Binder design review: dynein axonemal light chain 1

The target was dynein axonemal light chain 1, a eukaryotic subunit of the motor that drives cilia and flagella. Its modelled binding site consisted mostly of loops, with small contributions from neighbouring strands.

Target sequence: MAKATTITEAIKNWKEKTGQKALEVTLSFQTPPIQKMDNSLSILEKCEKLSLSTNLIEKIAGLSGLKHLKILALGRNQIKNLSGLENVSETLKELWISYNLIEKLKGVSVLKNLRVLYFAHNLELPKLEDLLFVGNPLYDSMEEAMWRIEASRRLPNLTKLDGDPIIREQM

The starting design was a helical minibinder of 70 residues: RRLSVADLAKLYVEDPDEWAEIIQKNLRKKGITNNQEILRIIRQVGKGLREGKSTFKELGLSKYFKAIEV

Predicted starting complex, target first:
Amino acid sequence: MAKATTITEAIKNWKEKTGQKALEVTLSFQTPPIQKMDNSLSILEKCEKLSLSTNLIEKIAGLSGLKHLKILALGRNQIKNLSGLENVSETLKELWISYNLIEKLKGVSVLKNLRVLYFAHNLELPKLEDLLFVGNPLYDSMEEAMWRIEASRRLPNLTKLDGDPIIREQM
Amino acid sequence: RRLSVADLAKLYVEDPDEWAEIIQKNLRKKGITNNQEILRIIRQVGKGLREGKSTFKELGLSKYFKAIEV
Repeated sequence: MAKATTITEAIKNWKEKTGQKALEVTLSFQTPPIQKMDNSLSILEKCEKLSLSTNLIEKIAGLSGLKHLKILALGRNQIKNLSGLENVSETLKELWISYNLIEKLKGVSVLKNLRVLYFAHNLELPKLEDLLFVGNPLYDSMEEAMWRIEASRRLPNLTKLDGDPIIREQM
Repeated sequence: RRLSVADLAKLYVEDPDEWAEIIQKNLRKKGITNNQEILRIIRQVGKGLREGKSTFKELGLSKYFKAIEV
């Protein structure tokens, strides 16, 4: 298996492609893939949008120096849980983390300012005990509804989930 | 609308996240739903595009599709 691209190498690759520092940094689809996030990301002091999508990342880490981070894209990785987001909890408005291996929402509540979440196609709500409903469209709709309720409960400021608005009754 | 291999190569350079999303959606339409398998195929196609491969067969896509749709 080819050696993984480090965060430092990915930043170098990005700067050579764009030729300028920007508020938006794209480190997606590295070849070979990034496997580890680390504090080398801290050099991106002004970054407001960071994409690490389409790599082989298993653990969220290294975000403590990203003091202005508003949008984090981690789609199509191998992330198993939401730990590691604590240091950006005050600033993060959007998290794109679809197509990972996350089984539970544990830790999502730390992102109290989150407005937009893309979480589709993770391992949330295993369905093995519901096999008699396999191929039933209602089952998929019920699972999505439960996911939306739970995400809405844990993220009180969330306004959009997987592309669809969250509608809340004010009381 | 259908995308040629040339279109895919252009999109891969210009917006690899959208490129990956399109490939992934097309794989799911054909019943390939395992995320790790999807990622493996996406990386194989990306490698082929970087190497200048110019047909669906060379990219390893012909066993799944005759065309990629947006």

All structures and binding effects described here came from computation, and none was measured. Each mutant was compared with its parent, the best design up to that point. Every edit was in the binder.

1. Histidine in place of Asp17, in helix 2, lowered predicted affinity. A small acidic side chain became a larger, mostly neutral ring. Neither the starting design nor the mutant could be placed reliably on the target, so contacts could not explain the loss.

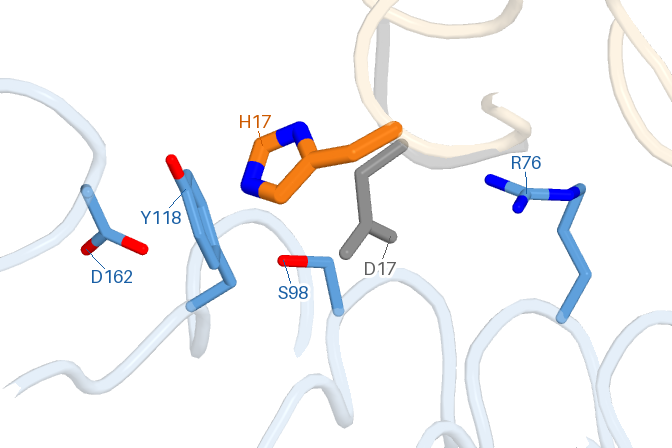
Histidine in place of Asp17 near target Arg76, Ser98, Tyr118 and Asp162, with the parent laid onto the mutant's pose, the old side chain gray, the new one orange and target residues blue. Here and below, any dashes link polar atoms that lie close in one sampled model; the discussion ignores those that don't recur across predictions.

2. With lysine in place of Arg50, in helix 3, the mutant ranked about level with the parent and was not kept. The edit preserved a long, positively charged side chain, and the binding mode remained uncertain.

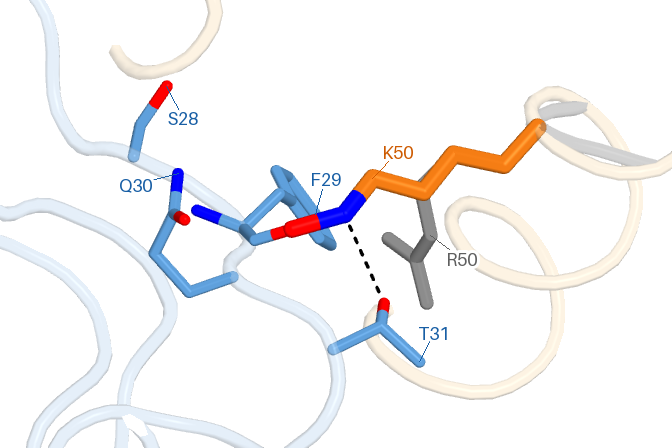
Lysine in place of Arg50, with the parent overlaid on the mutant's pose, near target Ser28, Phe29, Gln30 and Thr31.

3. Tyrosine in place of Leu39, in helix 3, ranked lower. The edit added bulk and a hydroxyl group, but without a dependable pose the cost could not be traced to either.

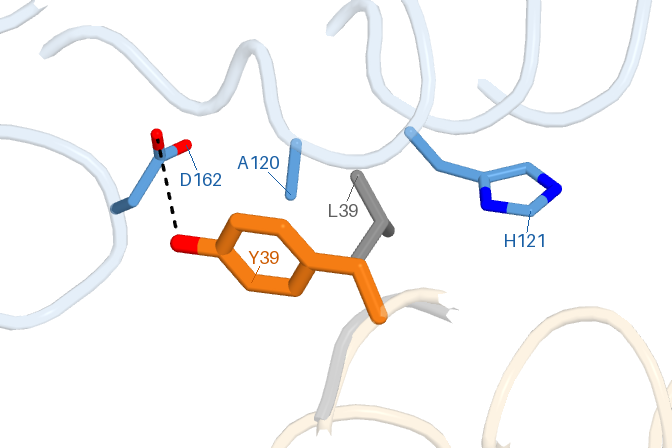
Tyrosine in place of Leu39, with the parent overlaid on the mutant's pose, near target Ala120, His121 and Asp162.

4. With glutamate in place of Ala20, in helix 2, predicted affinity fell. A long, charged side chain may have suited the position less well than a methyl group, although neither complex was modelled well enough to tell.

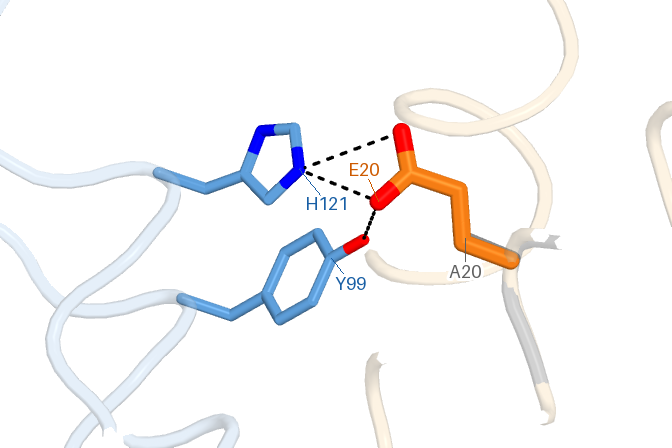
Glutamate in place of Ala20, with the parent overlaid on the mutant's pose, near target Tyr99 and His121.

5. The mutant with histidine in place of Ile42, in helix 3, ranked lower. Its position on the target was again unresolved, so a preference for a nonpolar side chain here was an inference from chemistry alone.

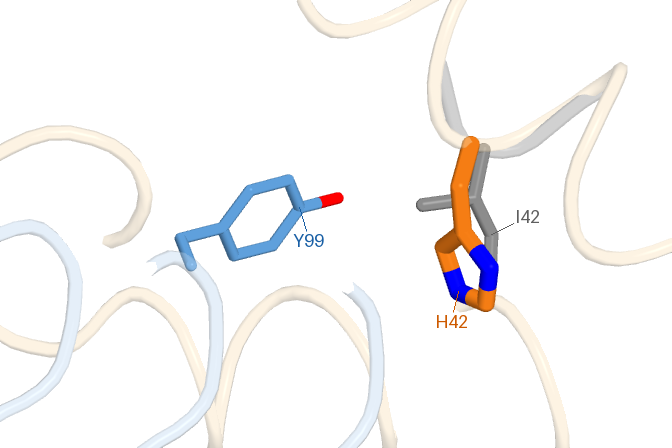
Histidine in place of Ile42, with the parent overlaid on the mutant's pose, near target Tyr99.

6. Glutamine in place of Glu21, in helix 2, made predicted affinity fall. The edit removed a negative charge with little change in size, and there were no trustworthy contacts to show why that mattered. The starting design remained the parent.

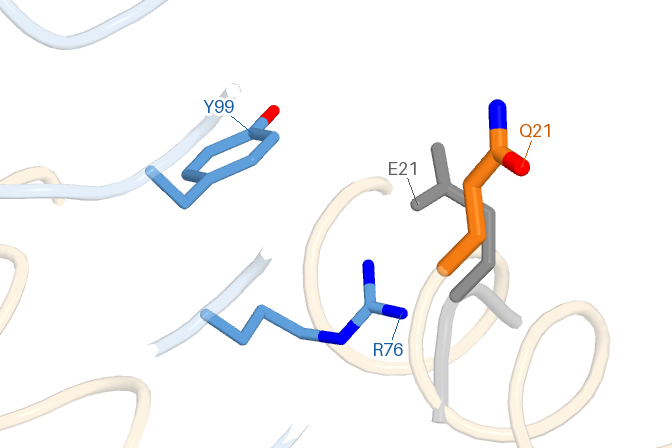
Glutamine in place of Glu21, shown with target Arg76 and Tyr99.

7. With phenylalanine in place of Arg43, in helix 3, predicted affinity rose, and the mutant became the parent. The previously uncertain binder now took a defined pose, with Phe43 against target Phe29, Pro33, Thr54 and Leu56. This largely nonpolar patch probably suited an aromatic ring better than arginine, whose charge is costly to bury.

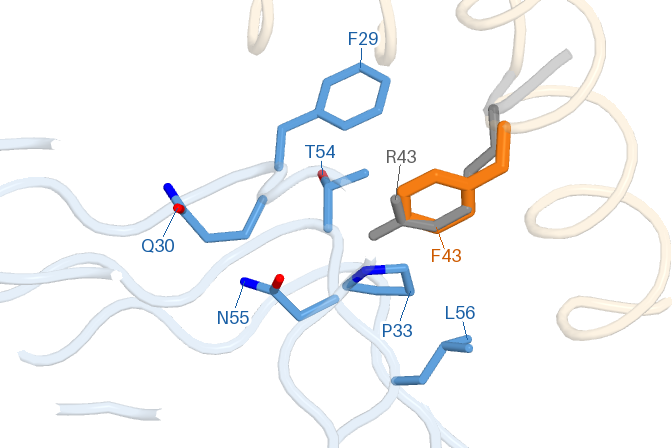
Phenylalanine in place of Arg43, shown with target Phe29, Gln30, Pro33, Thr54, Asn55 and Leu56.

8. Leucine in place of Trp19, in helix 2, ranked far higher and was carried forward. Both side chains lay against target Phe29, and the new contacts appeared elsewhere. Binder Tyr12 gained a hydrogen bond to target Thr31, binder Arg50 gained one to the backbone of that threonine, and binder Ala20 met target Thr54. The smaller leucine may have let the surrounding helices settle more closely onto the target while preserving the nonpolar contact.

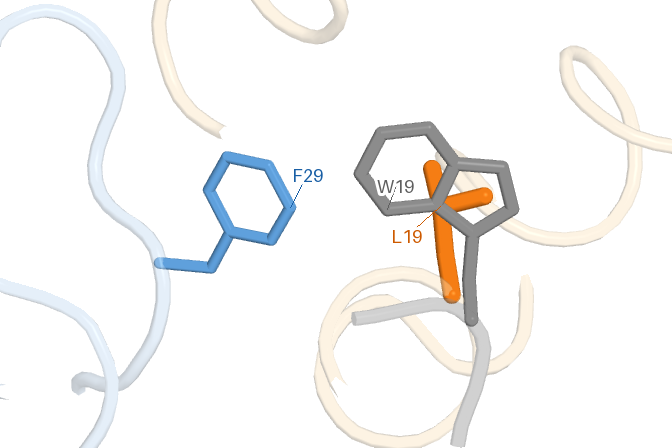
Leucine in place of Trp19, shown with target Phe29.

9. Alanine in place of Gly46, in helix 3, left predicted affinity essentially unchanged. Glycine had only grazed target Phe29 and Thr31. Alanine made fuller contact with Phe29, but binder Leu19 lost its contact with the same ring, so gain and loss may have cancelled. The parent kept glycine.

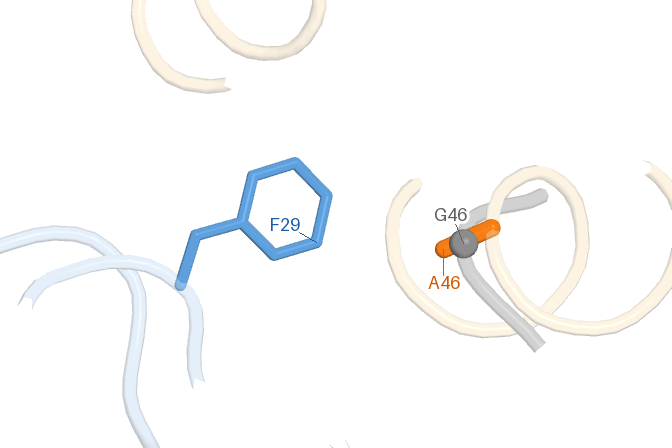
Alanine in place of Gly46, shown with target Phe29.

10. With tyrosine in place of Gly46, predicted affinity fell sharply. Glycine had sat close to target Phe29 and Thr31, whereas the mutant could no longer be placed with confidence. Taken with the alanine result, this suggested room for a methyl group between helix 3 and the target loop, but not for a large ring.

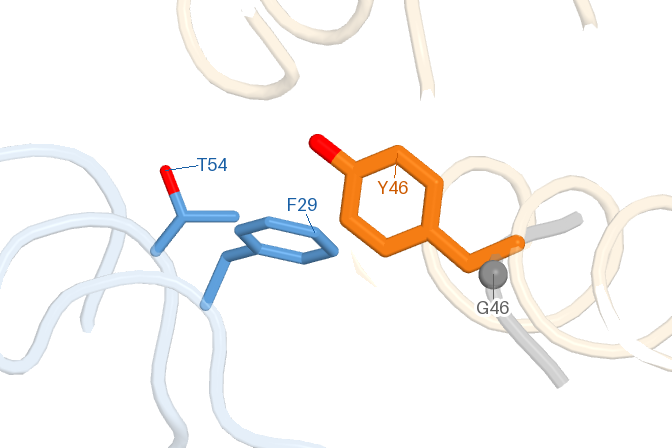
Tyrosine in place of Gly46, shown with target Phe29 and Thr54.

11. Isoleucine in place of Leu39 ranked lower. Leucine had reached target Thr54, Leu56, Arg76 and Asn77, while isoleucine retained only Leu56 and Arg76. The two side chains are equal in size, so shape was the likely cause: isoleucine branches nearer the backbone and carries less bulk at its tip. The earlier loss with tyrosine was also consistent with a preference for leucine's shape.

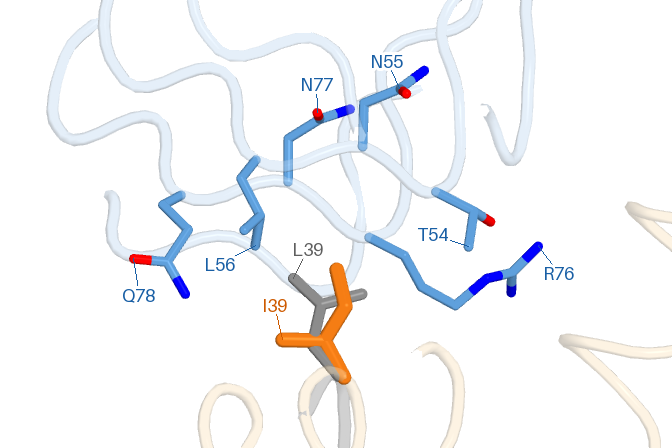
Isoleucine in place of Leu39, shown with target Thr54, Asn55, Leu56, Arg76, Asn77 and Gln78.

12. Glutamine in place of Pro16, in helix 2, brought a fall in predicted affinity. Both residues rested against target Phe29, so the contacts did not explain the difference. Proline's rigid ring may have helped set the start of the helix in a way that flexible glutamine could not.

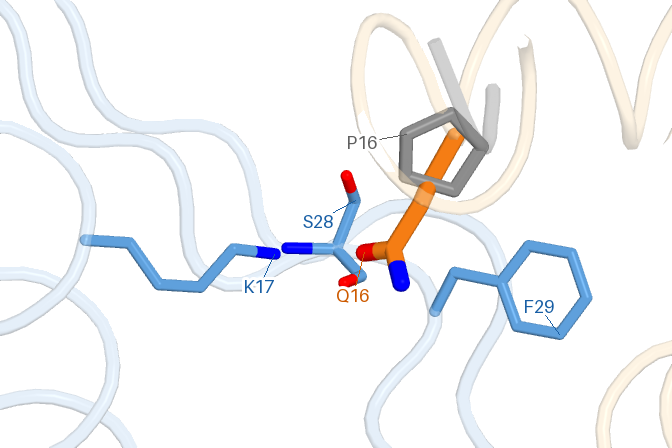
Glutamine in place of Pro16, shown with target Lys17, Ser28 and Phe29.

13. The mutant with leucine in place of Ile42 ranked higher and became the parent. Leucine kept isoleucine's contact with target Phe29 and also reached target Thr54. Elsewhere, binder Tyr12 gained a hydrogen bond to the backbone of target Phe29, while binder Arg50 lost its packing against target Thr31. Leucine's shape may have improved the fit around Phe29, and its greater tendency to form helices could also have helped.

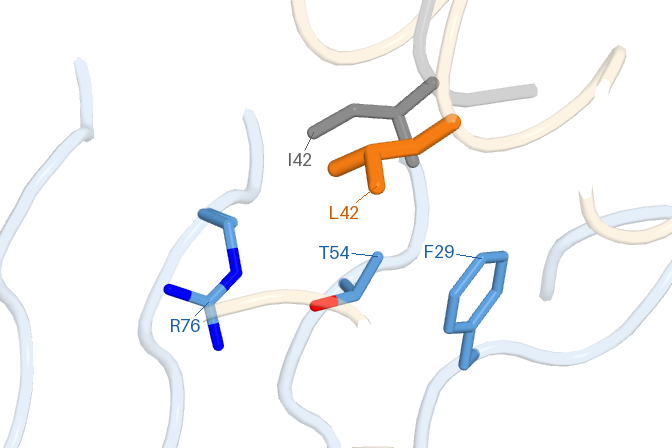
Leucine in place of Ile42, shown with target Phe29, Thr54 and Arg76.

14. With serine in place of Asp17, predicted affinity held about steady, and the parent was retained. Aspartate had formed hydrogen bonds to target Ser28 and Ser51, and serine formed them to target Ser28 and Ser53. Given the earlier loss with histidine, a small polar side chain seemed to matter more than charge. Binder Leu39 and Leu42 both lost contact with target Thr54 at no evident net cost, so that contact alone probably did not explain why leucine was favoured at either position.

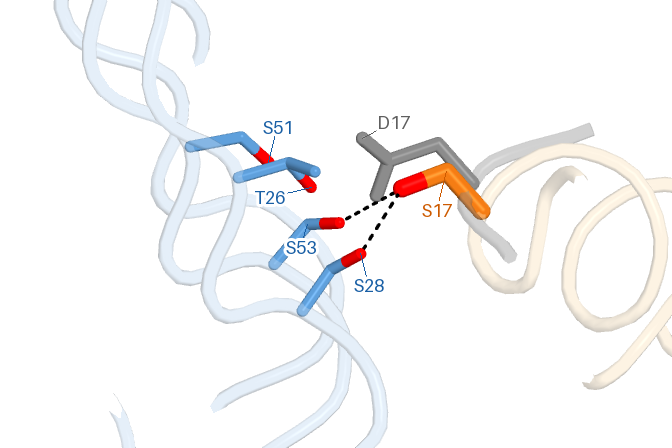
Serine in place of Asp17, shown with target Thr26, Ser28, Ser51 and Ser53.

15. Threonine in place of Pro16 ranked lower. It kept proline's contact with target Phe29 and added a hydrogen bond to target Ser28. However, binder Tyr12 lost both its packing against target Phe29 and its hydrogen bond to that residue's backbone. The added bond apparently did not make up the difference. As with glutamine, the underlying cost may have been the loss of proline's rigid, nonpolar ring.

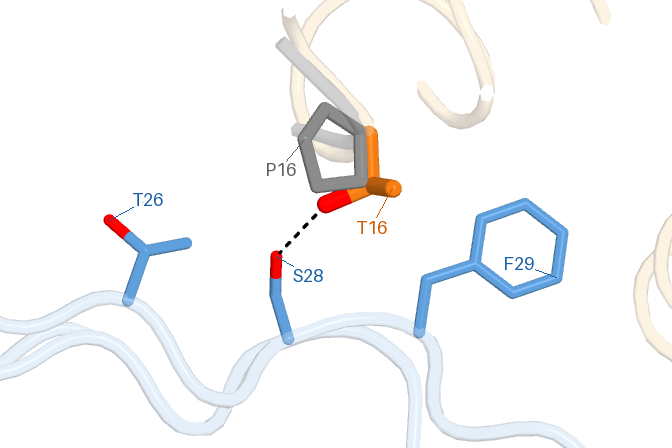
Threonine in place of Pro16, shown with target Thr26, Ser28 and Phe29.

The best design was mutant 13, which ranked far higher than the start and had a confidently modelled interface. It carried phenylalanine in place of Arg43, leucine in place of Trp19 and leucine in place of Ile42.

Final sequence: RRLSVADLAKLYVEDPDELAEIIQKNLRKKGITNNQEILRILFQVGKGLREGKSTFKELGLSKYFKAIEV

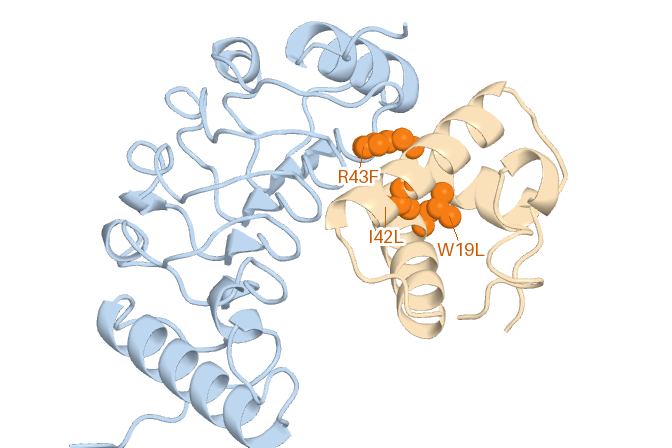
The whole final complex, with the target pale blue, the binder pale orange and the side chains that differ from the start as orange spheres.

The predictions favoured a binder that surrounded target Phe29 with closely fitted, mostly nonpolar side chains: Tyr12, Pro16, Leu19, Ala20, Leu42 and Phe43. The preferred choices were an aromatic ring at binder position 43, proline at 16, and leucine at 19, 42 and nearby 39. Position 46 accepted glycine or alanine, and position 17 a small hydrogen-bonding residue, aspartate or serine.

Polar contacts bordered this core. Binder Tyr12 and Arg50 formed hydrogen bonds to the target loop bearing Phe29 and Thr31, while binder Gln24 and Asn35 bonded to target Arg76 and the backbone of target Asn100, respectively. Binder Gln24, Arg28 and Asn35 also lay against target Tyr99, although these three and Tyr12 were never varied.

The predictions weighed most heavily against large rings at binder positions 19 and 46. They also disfavoured isoleucine at 39 and 42, glutamine or threonine at 16, and arginine at 43. On weaker evidence, from designs with uncertain poses, the other residues to avoid were histidine at 17 or 42, glutamate at 20, glutamine at 21 and tyrosine at 39.